User: How does a small helical binder grip a surface that mixes acidic side chains, polar amides and an aromatic ring? The target is a START-like domain-containing protein from Sphingobacterium, and the binder has 67 residues.

Target sequence: MDQKVEIHLEYIINSSPRILFPYIQEPNALSQWFADDVNYKDGIYEFIWDDEVNRAKLVAIKENKSVRFKWLDDEPYYFEIEIIQDELTNDVALSITDYVKQDNLDDRKKIWANSIGYLQSVIGA

Starting binder: SQEEMIAAIIADLESYLRRVEGRPEAAQLVRQIRALLRKLKDGTLTDAKAIQERYKALAGKAKKILQ

Folding the sequences together gives this model.
């Protein structure tokens, strides 16, 4: 049984926490950058990539700050996205915690970087 | 009417799909367009604001690729 390792990624986004927060929480906004589609019913998110449904539950939320999604079919793993604003520069960043098998680490980093590029395009950053 | 708006969006998305499919750099965009088209055609997405926001995002990506 291959265990997944925890990874941390950070991306500067030229935006504000208030503008960004819907894009890390709302199904319609997540569908614009994060996944091919996102469905929501009865507290369960369905993130769809390449017709594969990945069920998750939003287990922690801090308005304008962070969300944590637990994978229902891949316990105990989750991903977390946090909006961080630097006190000195006022730069805003998305800080990502994710889990991936060691062999897939480089590919997962490329997937996140590509998805963040979509997000930046959608919000005009 | 909303029905007319949805029909126009479907036609426009189908046109973008034909122009970008087969391009390696458009693979995710193609999947996103197909996902939105399915929801519009089967009636599972009916919120006009959500439809317009998703359409605008996908059309913008398509235009960028087709430059």
């Amino acid at each position: 049984m291959d265990q997944k390792v925890e990874i941390h990624l950070e991306y500067i986004i030229n935006s504000s926490p208030r503008i960004l927060f819907p894009y890390i929480q709302e199904p319609n906004a997540l569908s614009q950058w994060f996944a091919d589609d996102v469905n929501y019913k009865d507290g369960i998110y369905e993130f769809i990539w390449d017709d594969e449904v990945n069920r998750a539950k939003l287990v922690a939320i801090k308005e304008n700050k962070s969300v944590r999604f637990k994978w229902l079919d891949d316990e105990p793993y989750y991903f977390e996205i946090e909006i961080i604003q630097d006190e000195l520069t006022n730069d805003v960043a998305l800080s990502i915690t994710d889990y991936v098998k060691q062999d897939n680490l480089d590919d997962r980093k490329k997937i996140w970087a590509n998805s963040i590029g979509y997000l930046q395009s959608v919000i005009g950053a | 009417s909303q029905e007319e708006m949805i029909a126009a969006i479907i036609a426009d998305l189908e046109s973008y799909l034909r122009r970008v499919e087969g391009r390696p750099e458009a693979a995710q965009l193609v999947r996103q367009i197909r996902a939105l088209l399915r929801k519009l055609k089967d009636g599972t997405l009916t919120d006009a604001k959500a439809i317009q926001e998703r359409y605008k995002a996908l059309a913008g990506k398509a235009k960028k690729i087709l430059q």

Model: Polar groups give up water on binding, so they need new partners. The structures and outcomes here are all predictions, with no measurements behind them.

The binder's helix 2 forms salt bridges to target D36, D37 and D51, while helix 3 lies against target N28 and Q32. Both reach target Y118. This design is the current lead, and each mutant builds on whichever design leads at the time.

User: How does the binder mutant E53F fare against the current lead?

Model: It is predicted to fare worse. On helix 3, E53 hydrogen-bonds to target N28, which a phenylalanine side chain cannot do. That may explain the loss, though the mutant's placement is uncertain.

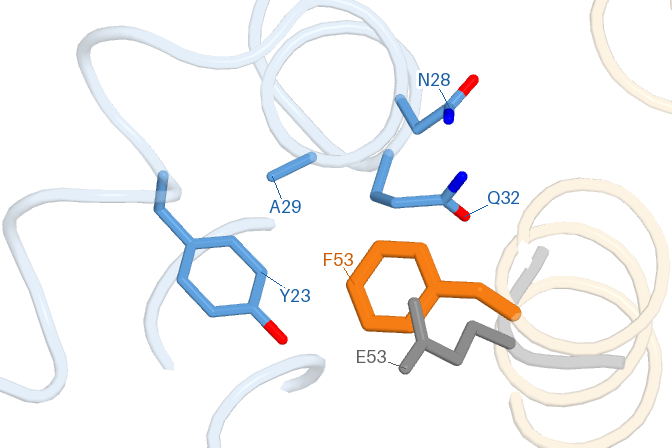
E53F beside target N28 and Q32, with the old side chain gray, the new one orange and target residues blue. Each close-up shows one of several predicted models, with close polar atoms joined by dashes; the text goes by what most predictions agree on, which may be fewer bonds.

User: Is binding diminished in the Q28K mutant?

Model: Yes, predicted binding is greatly diminished. On helix 2, Q28 hydrogen-bonds to target N114 and rests against target Y118. The mutant has no reliable docked position, so what the lysine does instead is unclear.

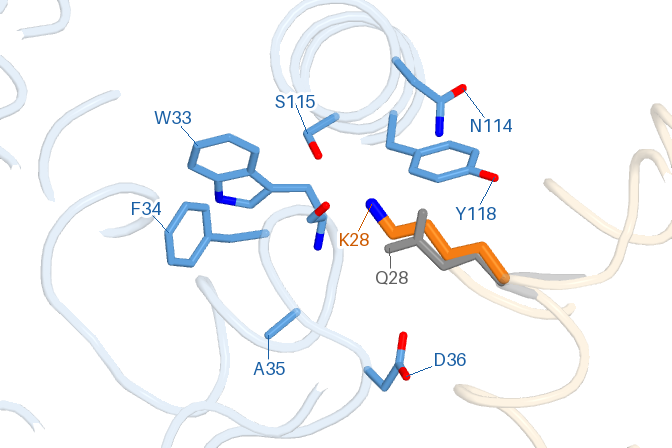
Q28K overlaid on the earlier pose, near target D36, N114 and Y118.

User: Would you expect K39A with E53D to loosen the binder's hold?

Model: Yes, the modelled hold loosens sharply. K39 on helix 2 forms a salt bridge with target D37 and a hydrogen bond with target N39. Alanine can make neither, and the shorter D53 may fall short of target N28. The mutant's geometry is unresolved, and neither mutation can be blamed alone.

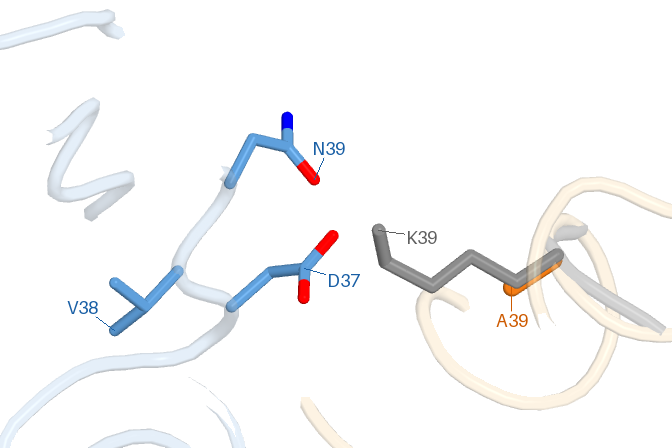
K39A overlaid on the earlier pose, near target D37, V38 and N39.

User: In which direction does K63R shift affinity?

Model: Downward; predicted affinity drops. Neither residue keeps a steady target contact from this helix 3 position. Binder R54 even gains hydrogen bonds to target N28 and S31, so the contacts do not explain the decline.

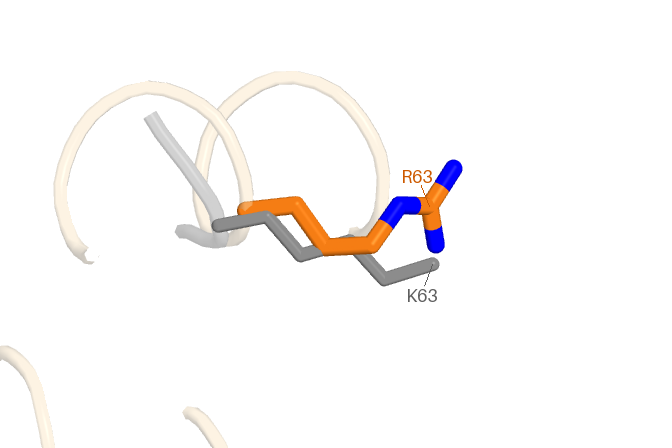
K63R, with no target residue close enough to draw.

User: Is R31K likely to strengthen binding?

Model: No, it is predicted to weaken it. R31 on helix 2 lies against target D36 and D50, pairing its charge with D36. The mutant cannot be placed reliably, but lysine keeps the charge, so arginine's reach or broad guanidinium group probably matters.

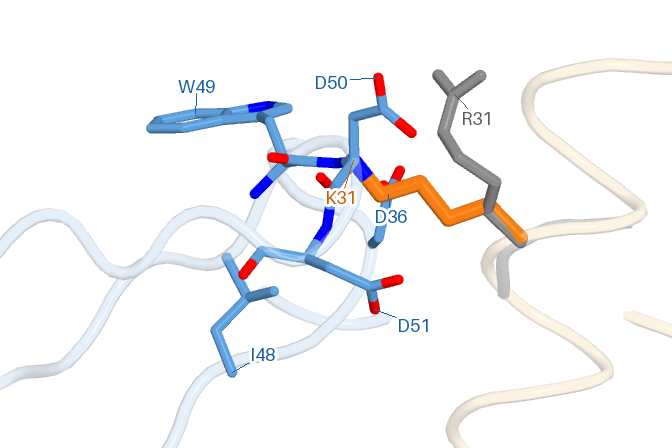
R31K overlaid on the earlier pose, near target D36, D50 and D51.

User: What is the effect of R54K on binding?

Model: Negative, and the predicted loss is large. R54 on helix 3 touches target N28 and forms a salt bridge with target D37. Lysine may be unable to span both, although its own contacts remain uncertain.

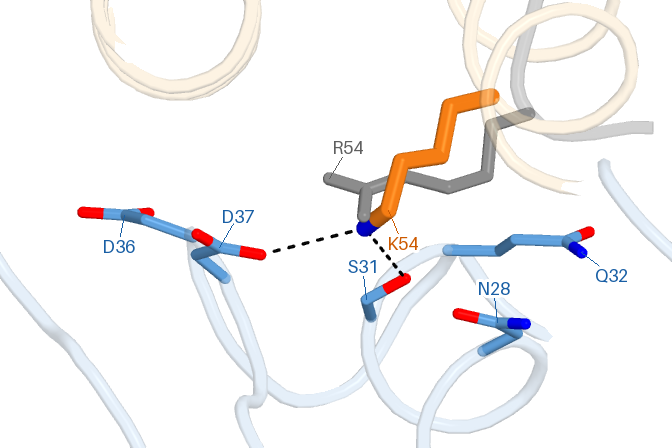
R54K near target N28, S31 and D37.

User: How does G22D with Q28R fare?

Model: Worse, by prediction, and without a dependable pose. G22 sits in a binder loop with no lasting target contact, while Q28R replaces the amide that bonds to target N114. Lost loop flexibility or an ill-fitting arginine could be responsible.

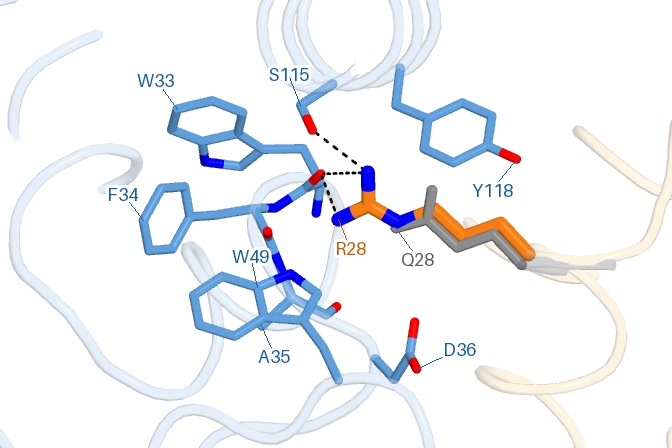
Q28R near target D36, W49 and Y118.

User: Is binding diminished when Q28K comes with K61L?

Model: No, predicted binding is enhanced, and this mutant becomes the current lead. K28 trades the hydrogen bond to target N114 for a salt bridge with target D36, still touching target Y118. On helix 3, L61 gives up lysine's bond to the backbone of target Q32 but stays against target Y118. Binder Q32 also loses its bond to the backbone of target A35.

Leucine plausibly suits the aromatic ring better than a charged residue does. Since Q28K alone does badly, K61L makes the difference in this background, though its effect without K28 is unknown.

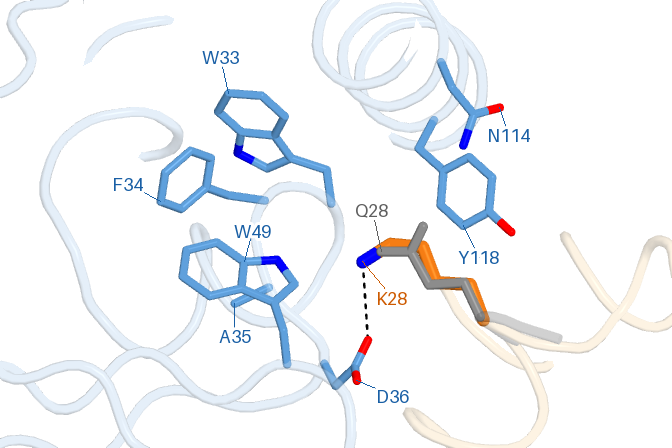
Q28K near target D36, N114 and Y118.

User: Would K28L with R54I loosen the hold?

Model: Yes, the expected hold is far looser, with no clear binding arrangement. These hydrocarbon side chains cannot replace the salt bridges to target D36 and D37. That is a likely cause, but their separate costs are unknown.

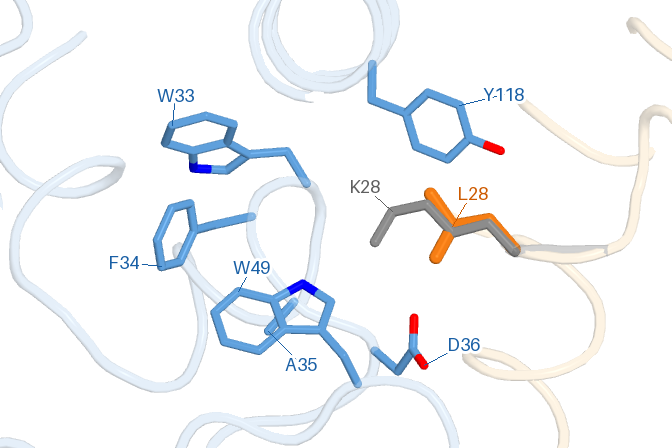
K28L overlaid on the earlier pose, near target D36 and Y118.

User: Which way does R54Y move affinity?

Model: Steeply downward, by prediction. The mutant's contacts are uncertain, but tyrosine has no positive charge to offer target D37. Together with R54K, this suggests that the position needs both arginine's charge and its shape.

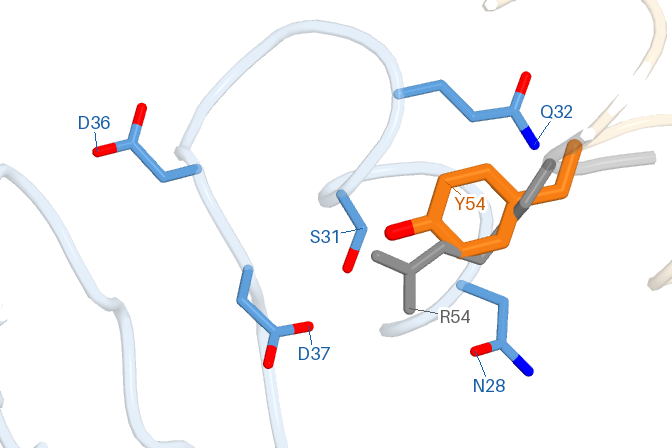
R54Y near target N28, S31 and D37.

User: Is K28T likely to strengthen binding?

Model: No, computed binding is much weaker, and no trustworthy pose emerges. Threonine is short and neutral, so it cannot reproduce lysine's salt bridge to target D36 and may also miss target Y118.

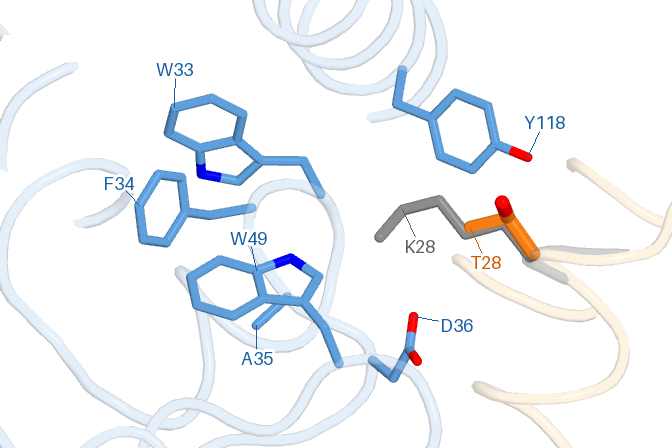
K28T overlaid on the earlier pose, near target D36 and Y118.

User: What is the effect of A59V?

Model: Positive, as modelled, so V59 joins the current lead. Neither residue at this helix 3 position steadily touches the target. Valine might improve the binder's internal packing, but the interface offers no explanation.

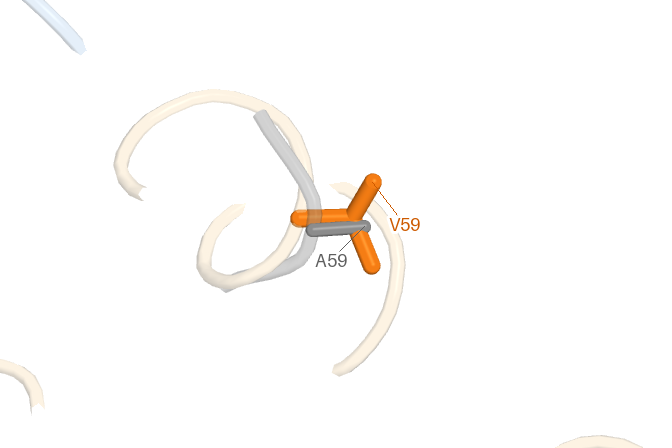
A59V, with no target residue close enough to draw.

User: How does L61R compare with the current lead?

Model: It is predicted to fare far worse. L61 now nestles against target Y118 and V122. Arginine's position is unresolved, but its charge probably suits this nonpolar patch poorly, consistent with the earlier gain on replacing lysine.

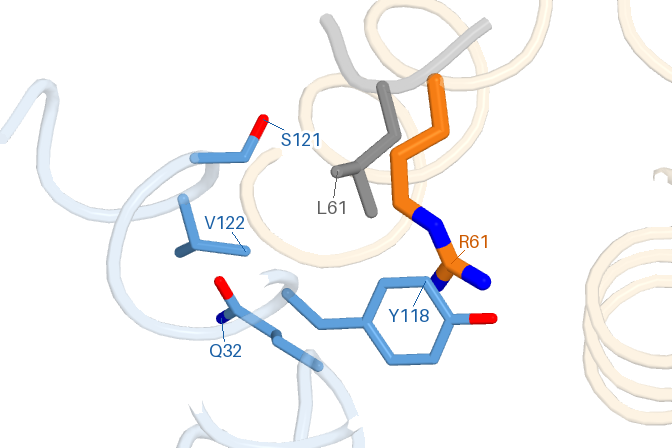
L61R near target Y118, S121 and V122.

User: Does L58A diminish binding?

Model: No, predicted binding is greatly enhanced, and A58 is carried forward. Neither residue at this helix 3 position has a steady target contact, but binder Q32 regains its hydrogen bond to the backbone of target A35. A smaller side chain may let the helices settle into a better fit.

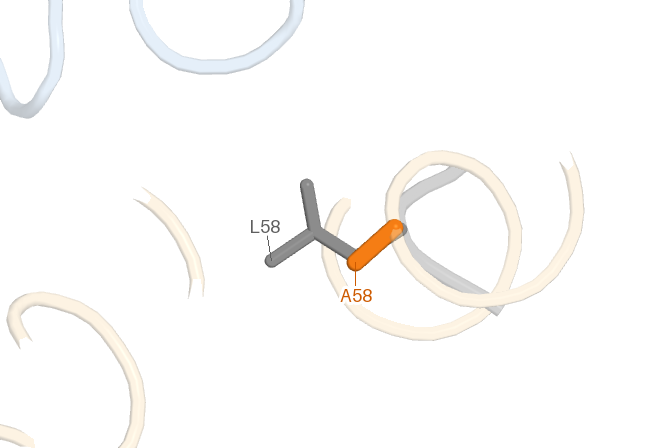
L58A, with no target residue close enough to draw.

User: Would you expect A57N to loosen the hold?

Model: Yes, the predicted hold loosens greatly. A57 on helix 3 fits against target Q32 and V122. Asparagine keeps both contacts and adds a hydrogen bond to that glutamine, while binder K39 gains one to the backbone of target V38. These contacts do not explain the loss; crowding or the cost of burying an amide might.

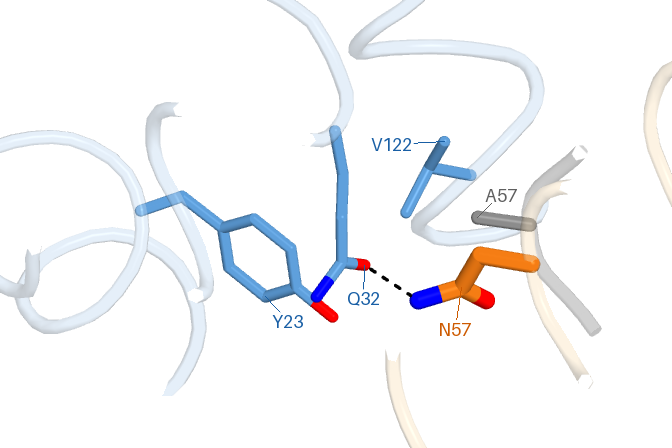
A57N near target Y23, Q32 and V122.

User: In which direction does L29V shift affinity?

Model: Downward; computed affinity falls. L29 on helix 2 leans on target Y118 and hydrogen-bonds to it through the binder's backbone, whereas valine keeps neither contact, perhaps because it is shorter. Binder K28 exchanges bonds to the backbone of target W33 and F34 for one to target A35, and binder Q32 loses its own bond there.

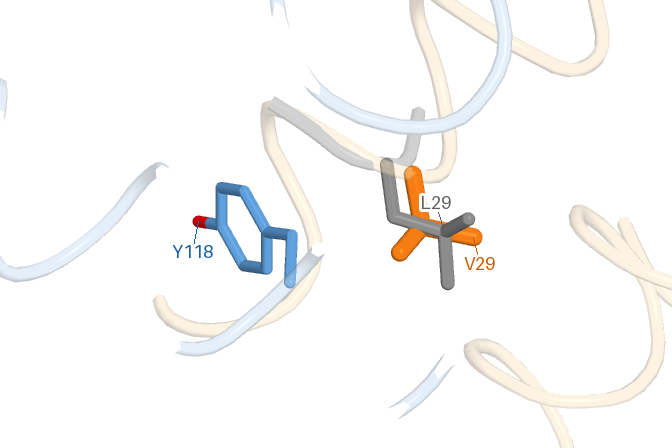
L29V beside target Y118.

User: Which design comes out best overall?

Model: The one carrying Q28K, L58A, A59V and K61L. It is predicted to bind far better than the start, with a confidently modelled interface.

Final binder: SQEEMIAAIIADLESYLRRVEGRPEAAKLVRQIRALLRKLKDGTLTDAKAIQERYKAAVGLAKKILQ

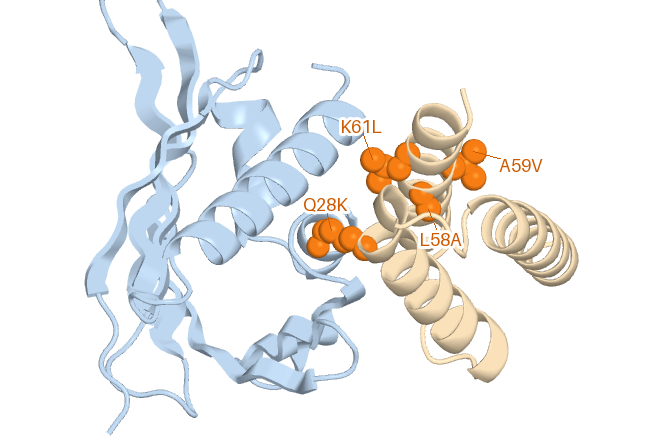
The final complex, with the target pale blue, the binder pale orange and side chains that differ from the start as orange spheres.

User: What does this target want from a binder?

Model: The predictions favor positive side chains facing its aspartates: binder K28 and R31 at target D36, binder K39 and R54 at target D37, and the unvaried binder R38 at target D51. K28 is favored only alongside L61. Hydrogen bonds complete the polar face, from binder K28 and Q32 to the target's backbone and from binder E53 to target N28.

Around target Y118 and V122, they favor nonpolar binder residues: leucines at 29 and 61, and a small alanine at 57. Away from direct contact, they prefer binder A58, V59 and K63.

They disfavor lysine in place of arginine at binder positions 31 and 54, neutral replacements for K28 or R54, phenylalanine at 53, valine at 29, asparagine at 57 and positive charge at 61.